The target was a TetR family transcriptional regulator from Actinomycetes. The site lay mostly along its helices, where a small nonpolar patch sat among charged and polar side chains.

Target sequence: MARWKPGTPDRLQEAALELFATRGFEQTTAQEIAQAVGLTERTFFRHFSDKREVLFHRQDEFTDTFRAGIALAPPDAPPIAVIASALRSSADFFPDDARPWSRRRHEVISHCPALREREQHKLVVLAGVLADELRARGVDATRAALAARTGVAVFQTTFELWLAEGEERALDVIAVEVLAQLREVLG

Starting minibinder, 65 residues: PPPPSYAQLRRFIALILRIRNLRRKRRDGESSDEDEEILADDVAEVEEMIRRFPDYDFSRFLALL

Folding the sequences together gives this model.
Amino acid sequence: MARWKPGTPDRLQEAALELFATRGFEQTTAQEIAQAVGLTERTFFRHFSDKREVLFHRQDEFTDTFRAGIALAPPDAPPIAVIASALRSSADFFPDDARPWSRRRHEVISHCPALREREQHKLVVLAGVLADELRARGVDATRAALAARTGVAVFQTTFELWLAEGEERALDVIAVEVLAQLREVLG
Amino acid sequence: PPPPSYAQLRRFIALILRIRNLRRKRRDGESSDEDEEILADDVAEVEEMIRRFPDYDFSRFLALL
């Protein structure tokens, strides 16, 4: 049985991140990204619809970590417990040894409006997916939407803390603490 | 043998969901050579996990396919 190895999209993503970080997003072409790994522009566009998408190529896998956590929650768990399970499972996408890479990616995205906008759109889509999963579990539409958007907000806060200089806690540990702090905000 | 750990179940479910998505891509004519390789590997890993834990009922998670 063969073990998983980095594919063409992973190699293109690494090249893109390096070029965006050193030259800038607008100054880097899809052709240059492809050439950096010995591939063609045609091969780049076979994998990605545009240059922005290369930094988001594993978005389905990211979303599926949340789905896995939802699937593991007991069938009768309240929405907040389902979201807590999804948040803990999302840490599978962000092991501690991925933190340096995640900081680099975040630095590039945060300095590029086009990438920031794309990232925010991806998070809106994620909230929609989580709401759909909660409705499939019998949660009414309003509570499903609210819980899903709250879960994404907790994730965003968690991720920012996880990336902070000097932070060493695992992402799932931070997520549990942020969710507890949310309860205090709600009063 | 002991039942799968919580982390192993999360991995199992994640594989099932990726298999579902990759099979959808194949049906839609969007599958790449890399997608087919991942799909084959994911199916093999799922089958190995089922064999490793013969007393565990994966039906609830397999139904996600």

The binder's first helix ran across the target's Asp64, Ala68 and Leu72, with further contacts from its second and third helices. All structures and outcomes here were computed, not measured. Each mutant was made from the best binder so far, called the template.

## Mutant 1: positions 10 and 13

In the first helix, arginine 10 went to isoleucine and isoleucine 13 to histidine. Arg10 had touched target Leu72 and Ser89 and formed a salt bridge with Asp92, while Ile13 had covered target Ala68, Ala71 and Leu72. Checked in silico, the pair looked like a large downgrade. No reliable pose emerged. Losing a salt bridge and putting a polar ring on a nonpolar patch could both have hurt.

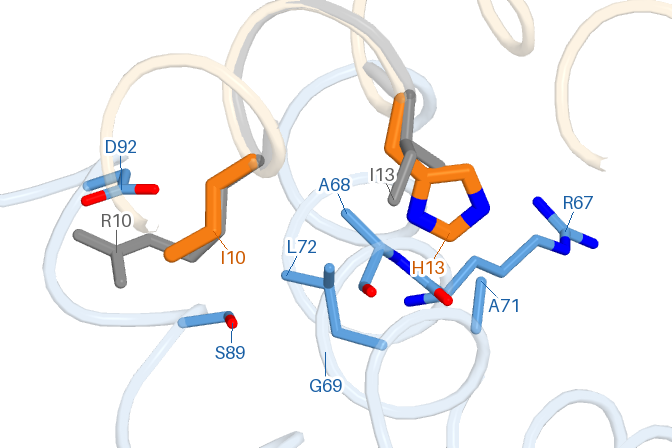
Arginine 10 to isoleucine and isoleucine 13 to histidine, laid onto the template's pose, with old side chains gray, new ones orange, and target residues including Leu72 and Asp92 blue. Each close-up shows one of several predicted models, with close polar atoms joined by dashes; a bond that most other predictions lack is treated as absent in the text.

## Mutant 2: position 34

Glutamate 34, which hydrogen-bonded to target Thr8 from the second helix, was changed to histidine. The bottom line was essentially unchanged predicted binding, so the template stayed. His34 bonded to the backbone of target Lys5, Pro6 and Gly7, and binder Asp41 paired with that lysine, apparently an even trade.

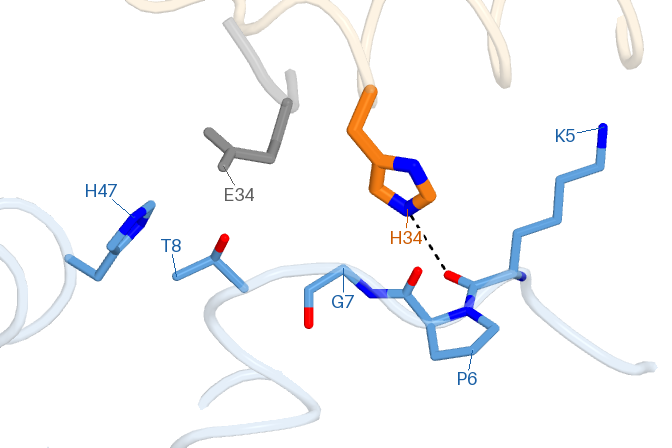
Glutamate 34 to histidine, beside target Lys5, Pro6, Gly7 and Thr8.

## Mutant 3: positions 17 and 41

Leucine 17 went to histidine and aspartate 41 to leucine. Leu17, in the first helix, had rested against target Asp64 and Arg67, while Asp41 had only grazed target Arg3. The prediction placed this mutant below the template. Its position on the target was uncertain, though the earlier contacts made Leu17 the likelier loss.

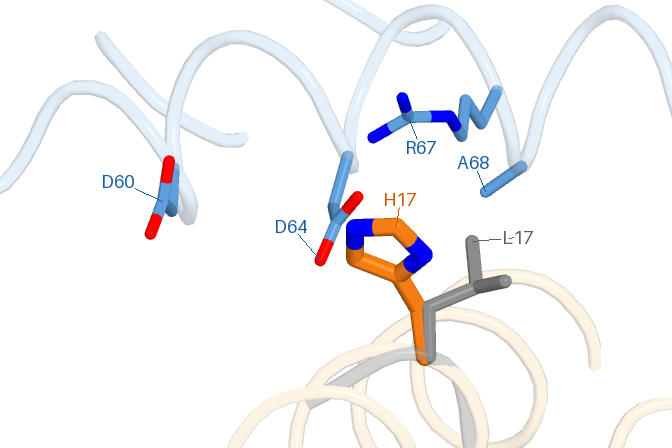
Leucine 17 to histidine, laid onto the template's pose near target Asp64 and Arg67.

## Mutant 4: position 20

Arginine 20, in the first helix near the similarly charged target Arg67, was changed to valine. In this binder, the mutation had little effect on predicted binding and was not kept. Val20 made no lasting target contact. Any repulsion it relieved was probably small, as flexible arginines can turn away from each other.

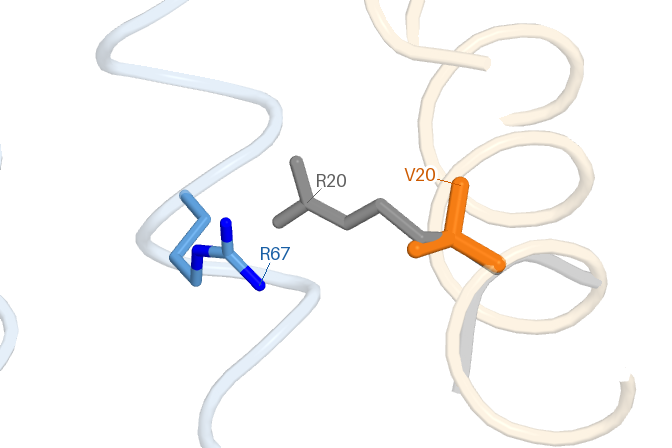
Arginine 20 to valine, with target Arg67.

## Mutant 5: position 10

Arginine 10 to leucine replaced the side chain that met target Leu72, Ser89 and Asp92. In silico, this looked like a downgrade, and the binder could not be placed reliably. Leucine cannot form a salt bridge, so this template may have depended on the one to target Asp92.

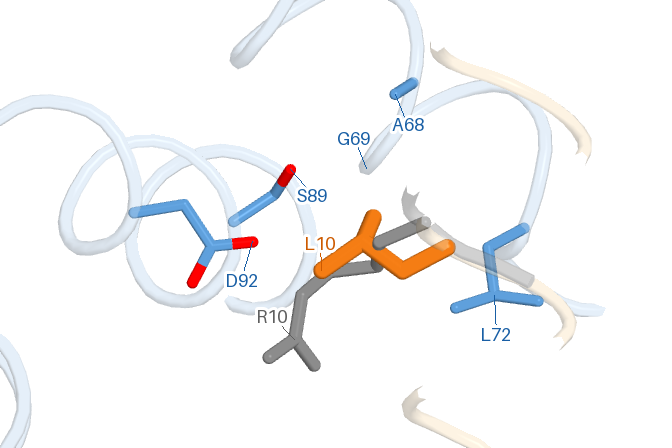
Arginine 10 to leucine, near target Leu72, Ser89 and Asp92.

## Mutant 6: position 21

Asparagine 21, which just brushed target Asp60 from the first helix, was changed to arginine. The upshot was greatly improved predicted binding, and this mutant became the template. Arg21 lay against target Asp60 and formed salt bridges with both Asp60 and Asp64. A long, positive side chain probably suited this acidic stretch far better than a short, neutral amide.

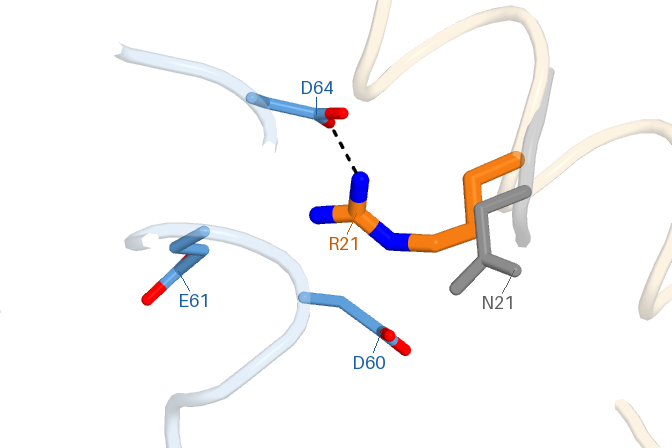
Asparagine 21 to arginine, with target Asp60, Glu61 and Asp64.

## Mutant 7: positions 6 and 17

Tyrosine 6 went to glutamine and leucine 17 to valine. Tyr6, early in the first helix, had leaned on target Leu72, and Leu17 on target Asp64 and Arg67. Modelling put the pair far below the template. Both replacements scarcely reached the target, the binder shifted, and its Arg10 lost the bridge to target Asp92. Smaller side chains probably unsettled the helix, despite a new bridge from binder Arg20 to target Asp64.

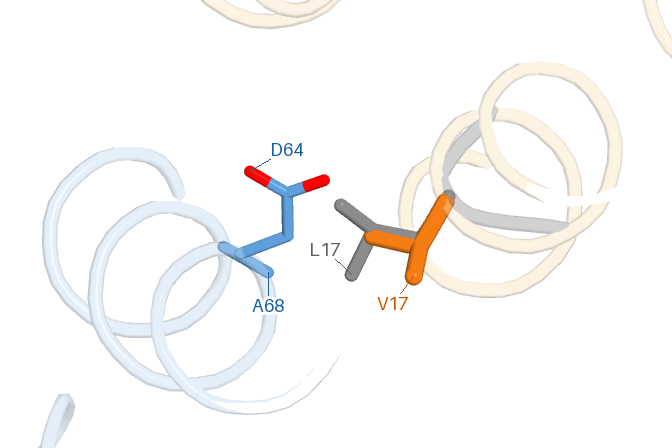
Leucine 17 to valine near target Asp64 and Ala68, with the old binder laid onto the new pose.

## Mutant 8: positions 10 and 44

Arginine 10, the partner of target Ser89 and Asp92, went to isoleucine, and alanine 44, clear of the target in the second helix, went to glutamate. Introduced together, they impaired predicted binding. Ile10 touched target Ala68, Leu72, Ser89 and Asp92, while Glu44 found no steady partner. Broader packing apparently did not repay the lost salt bridge, although Glu44 may have carried its own cost.

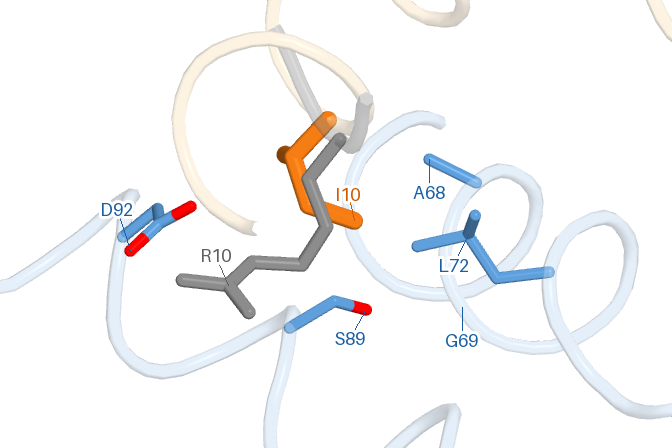
Arginine 10 to isoleucine, among target Ala68, Leu72, Ser89 and Asp92.

## Mutant 9: positions 6 and 14

Tyrosine 6 went to glycine and alanine 14 to leucine. Tyr6 had contacted target Leu72, whereas Ala14, midway along the same helix, had hardly reached target Ala68. Checked computationally, the pair looked like an upgrade and became the template. Gly6 gave up most of its contact, but Leu14 spread over target Asp64, Thr65 and Ala68. Filling that space plausibly outweighed losing the ring, though neither mutation was tested alone.

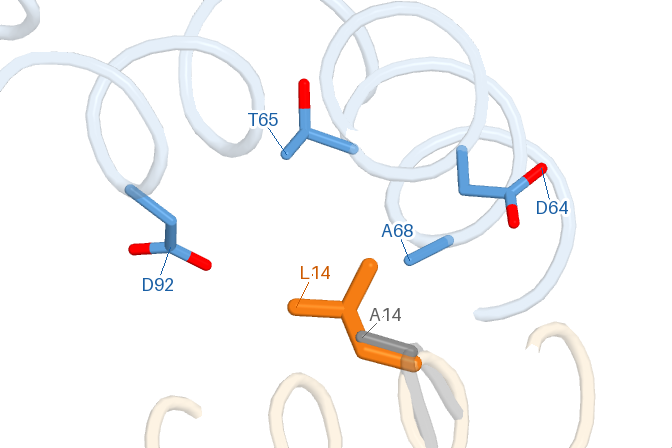
Alanine 14 to leucine, with target Asp64, Thr65 and Ala68.

## Mutant 10: positions 10 and 20

Arginine 10 went to phenylalanine and arginine 20 to aspartate. The first had met target Leu72, Ser89 and Asp92, and the second had sat near target Arg67. The net result was much poorer predicted binding. Phe10 retained its neighbours without the salt bridge, and Asp20 made no steady contact. The pose moved, separating binder Leu14, Arg18 and Phe61 from target Thr65, Glu61 and Leu72, respectively. The rigid ring may have levered the helix out of place.

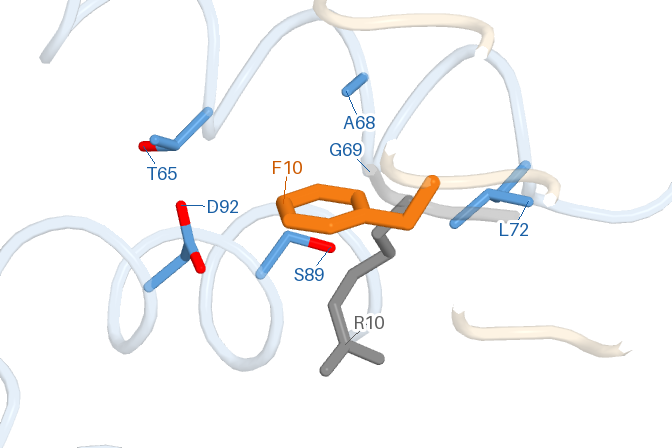
Arginine 10 to phenylalanine, among target Ala68, Leu72, Ser89 and Asp92.

## Mutant 11: positions 9 and 14

Leucine 9, against target Leu72, and leucine 14, against target Asp64, Thr65 and Ala68, both went to methionine. The prediction put this mutant about level with the template, which stayed. Both methionines preserved those contacts, and Met14 also reached target Glu61, which lost its bridge to binder Arg18. These positions seemed to tolerate another nonpolar side chain of similar size.

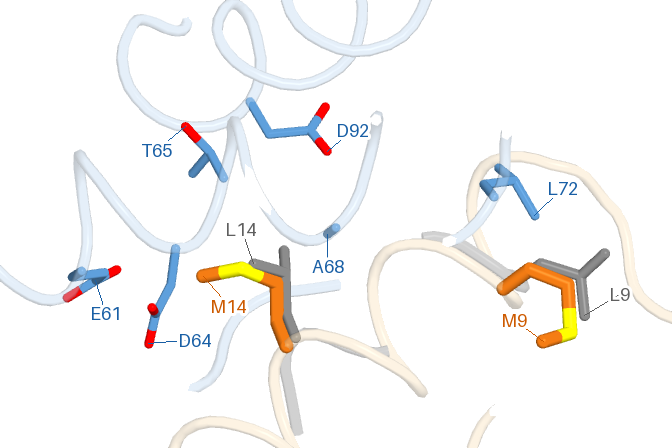
Leucines 9 and 14 to methionine, with target Glu61, Asp64, Thr65, Ala68 and Leu72.

## Mutant 12: positions 13 and 60

Isoleucine 13 went to alanine and arginine 60 to phenylalanine. Ile13 had covered target Ala68, Ala71 and Leu72, while Arg60, in the third helix, had hydrogen-bonded to the backbone of target Ala71. Together the mutations severely impaired predicted binding. Ala13 reached only target Ala68, Phe60 rested on target Ala71 without the bond, and binder Leu9 left target Leu72. Thinner nonpolar packing and the missing hydrogen bond could each have contributed.

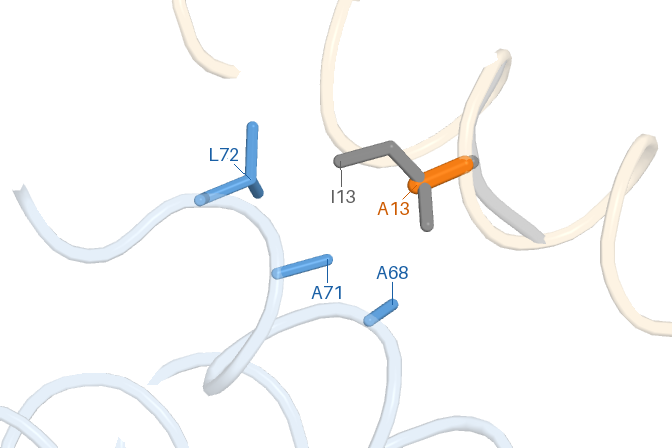
Isoleucine 13 to alanine, with target Ala68, Ala71 and Leu72.

## Mutant 13: positions 6 and 10

Glycine 6, scarcely in contact with target Leu72, went back to tyrosine, and arginine 10, which met target Leu72, Ser89 and Asp92, went to leucine. In silico, this looked like an upgrade, and both mutations entered the template. Tyr6 lay against target Leu72 and Arg88 and hydrogen-bonded to Ser89, while Leu10 touched target Leu72 and Asp92. Target Glu61 switched partners from binder Arg18 to Arg21.

Leu10 alone had been unfavorable in the starting design. The returning tyrosine may have outweighed that cost, or the binder's Leu14 and Arg21 may have made the old salt bridge dispensable.

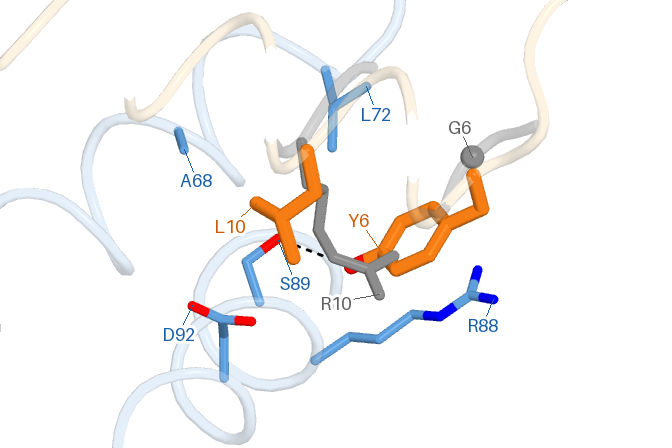
Glycine 6 to tyrosine and arginine 10 to leucine, with target Leu72, Arg88, Ser89 and Asp92.

## Mutant 14: positions 9 and 10

Leucine 9 went to glycine and leucine 10 to tyrosine. Both had touched target Leu72, and Leu10 also target Asp92. The bottom line was far poorer predicted binding. Tyr10 hydrogen-bonded to target Asp92 and the Ser89 backbone, but Gly9 nearly lost contact, and binder Leu14 and Arg21 parted from target Thr65 and Glu61, respectively. Glycine may have weakened the helix, while the ring perhaps disturbed packing as phenylalanine seemed to.

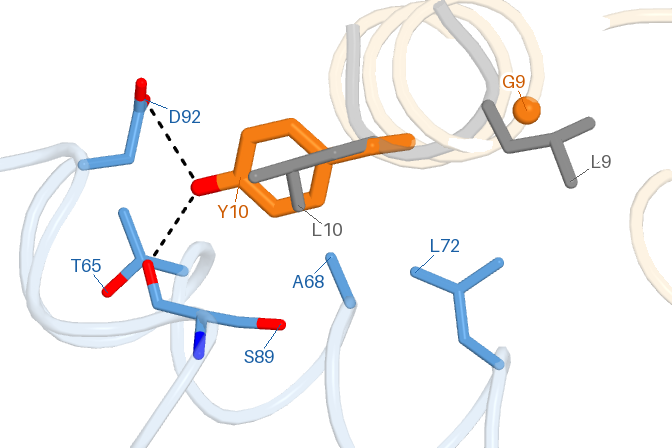
Leucine 9 to glycine and leucine 10 to tyrosine, with target Leu72, Ser89 and Asp92.

## Mutant 15: positions 17 and 61

Leucine 17 went to glutamate and phenylalanine 61 to leucine. Leu17 had rested on target Asp64, Arg67 and Ala68, and Phe61, in the third helix, on target Ala71 and Leu72. Modelling ranked the pair far below the template and gave no dependable pose. A negative charge beside target Asp64 and less cover for target Leu72 were both plausible causes.

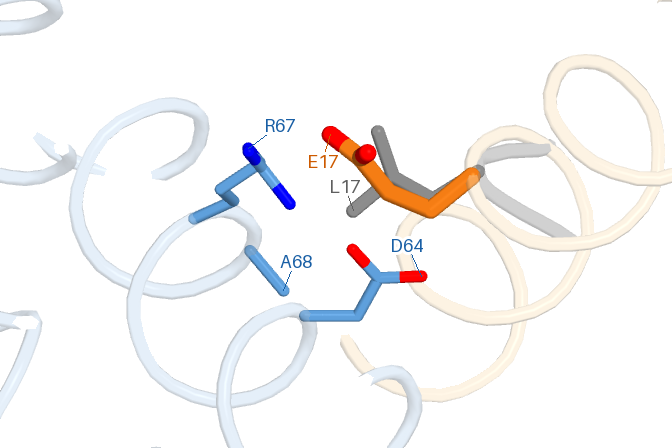
Leucine 17 to glutamate, laid onto the template's pose near target Asp64, Arg67 and Ala68.

## Mutant 16: positions 6 and 21

Tyrosine 6 went to asparagine and arginine 21 to histidine. Tyr6 had engaged target Leu72, Arg88 and Ser89, and Arg21 target Asp60, Glu61 and Asp64. Once introduced, the pair sharply weakened predicted binding. Asn6 only skimmed target Leu72, binder Leu10 slipped off it, and His21 held no steady contact. Shorter side chains probably loosened both ends of the interface, and histidine, being mostly neutral, was unlikely to replace arginine's charge.

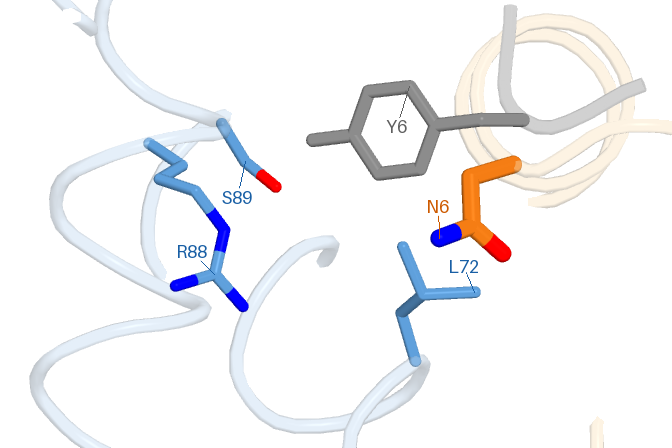
Tyrosine 6 to asparagine, with target Leu72, Arg88 and Ser89.

## Mutant 17: positions 6 and 17

Tyrosine 6, against target Leu72, Arg88 and Ser89, went to glutamine, and leucine 17, against target Asp64, Arg67 and Ala68, went to lysine. Checked in silico, this looked like a major downgrade. With no trustworthy pose, contacts could not explain it. Losing the ring may have cost packing, and Lys17 may have been repelled by target Arg67.

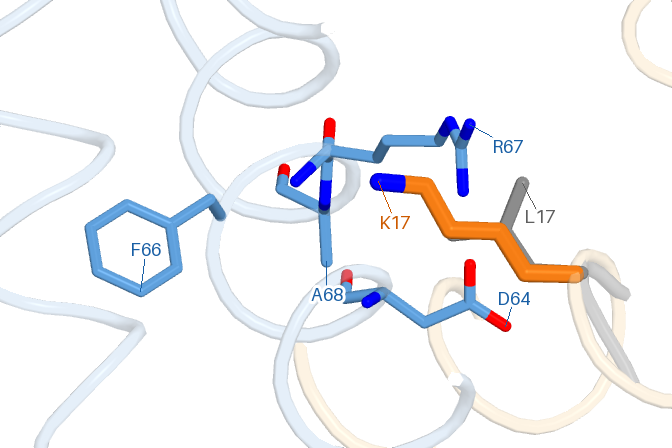
Leucine 17 to lysine, laid onto the template's pose near target Asp64, Arg67 and Ala68.

## What the predictions favored

The best design was mutant 13, predicted to bind far better than the start, with a confidently modelled interface. It carried arginine 10 to leucine, alanine 14 to leucine and asparagine 21 to arginine.

Final sequence: PPPPSYAQLLRFILLILRIRRLRRKRRDGESSDEDEEILADDVAEVEEMIRRFPDYDFSRFLALL

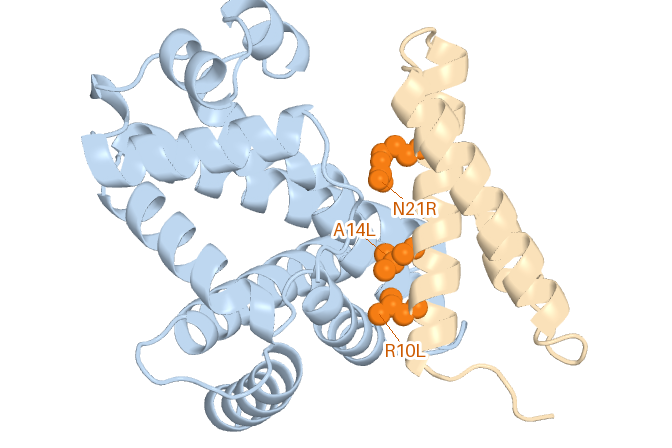
The whole final complex, with the target pale blue, the binder pale orange, and side chains that differ from the start as orange spheres.

The predictions favored a helix with a nonpolar face over target Ala68, Ala71 and Leu72, and a long positive side chain beside target Asp60, Glu61 and Asp64. The binder's Arg21 supplied that charge, the only gain traced to a single mutation. Its Leu9, Ile13, Leu14 and Leu17 formed the face, with methionine tolerated at 9 and 14. Its Tyr6 added a ring and a hydrogen bond, and its Arg60 and Phe61 contributed from the third helix. Binder position 10 depended on context, suiting arginine at first and accepting leucine alongside Tyr6, Leu14 and Arg21.

Single mutations at binder positions 20 and 34 made little difference. Although the evidence came from paired mutations, the predictions argued against isoleucine or aromatic rings at 10, very small side chains at 9 or 13, histidine at 13 or 21, amides at 6, and smaller, polar or charged replacements for Leu17.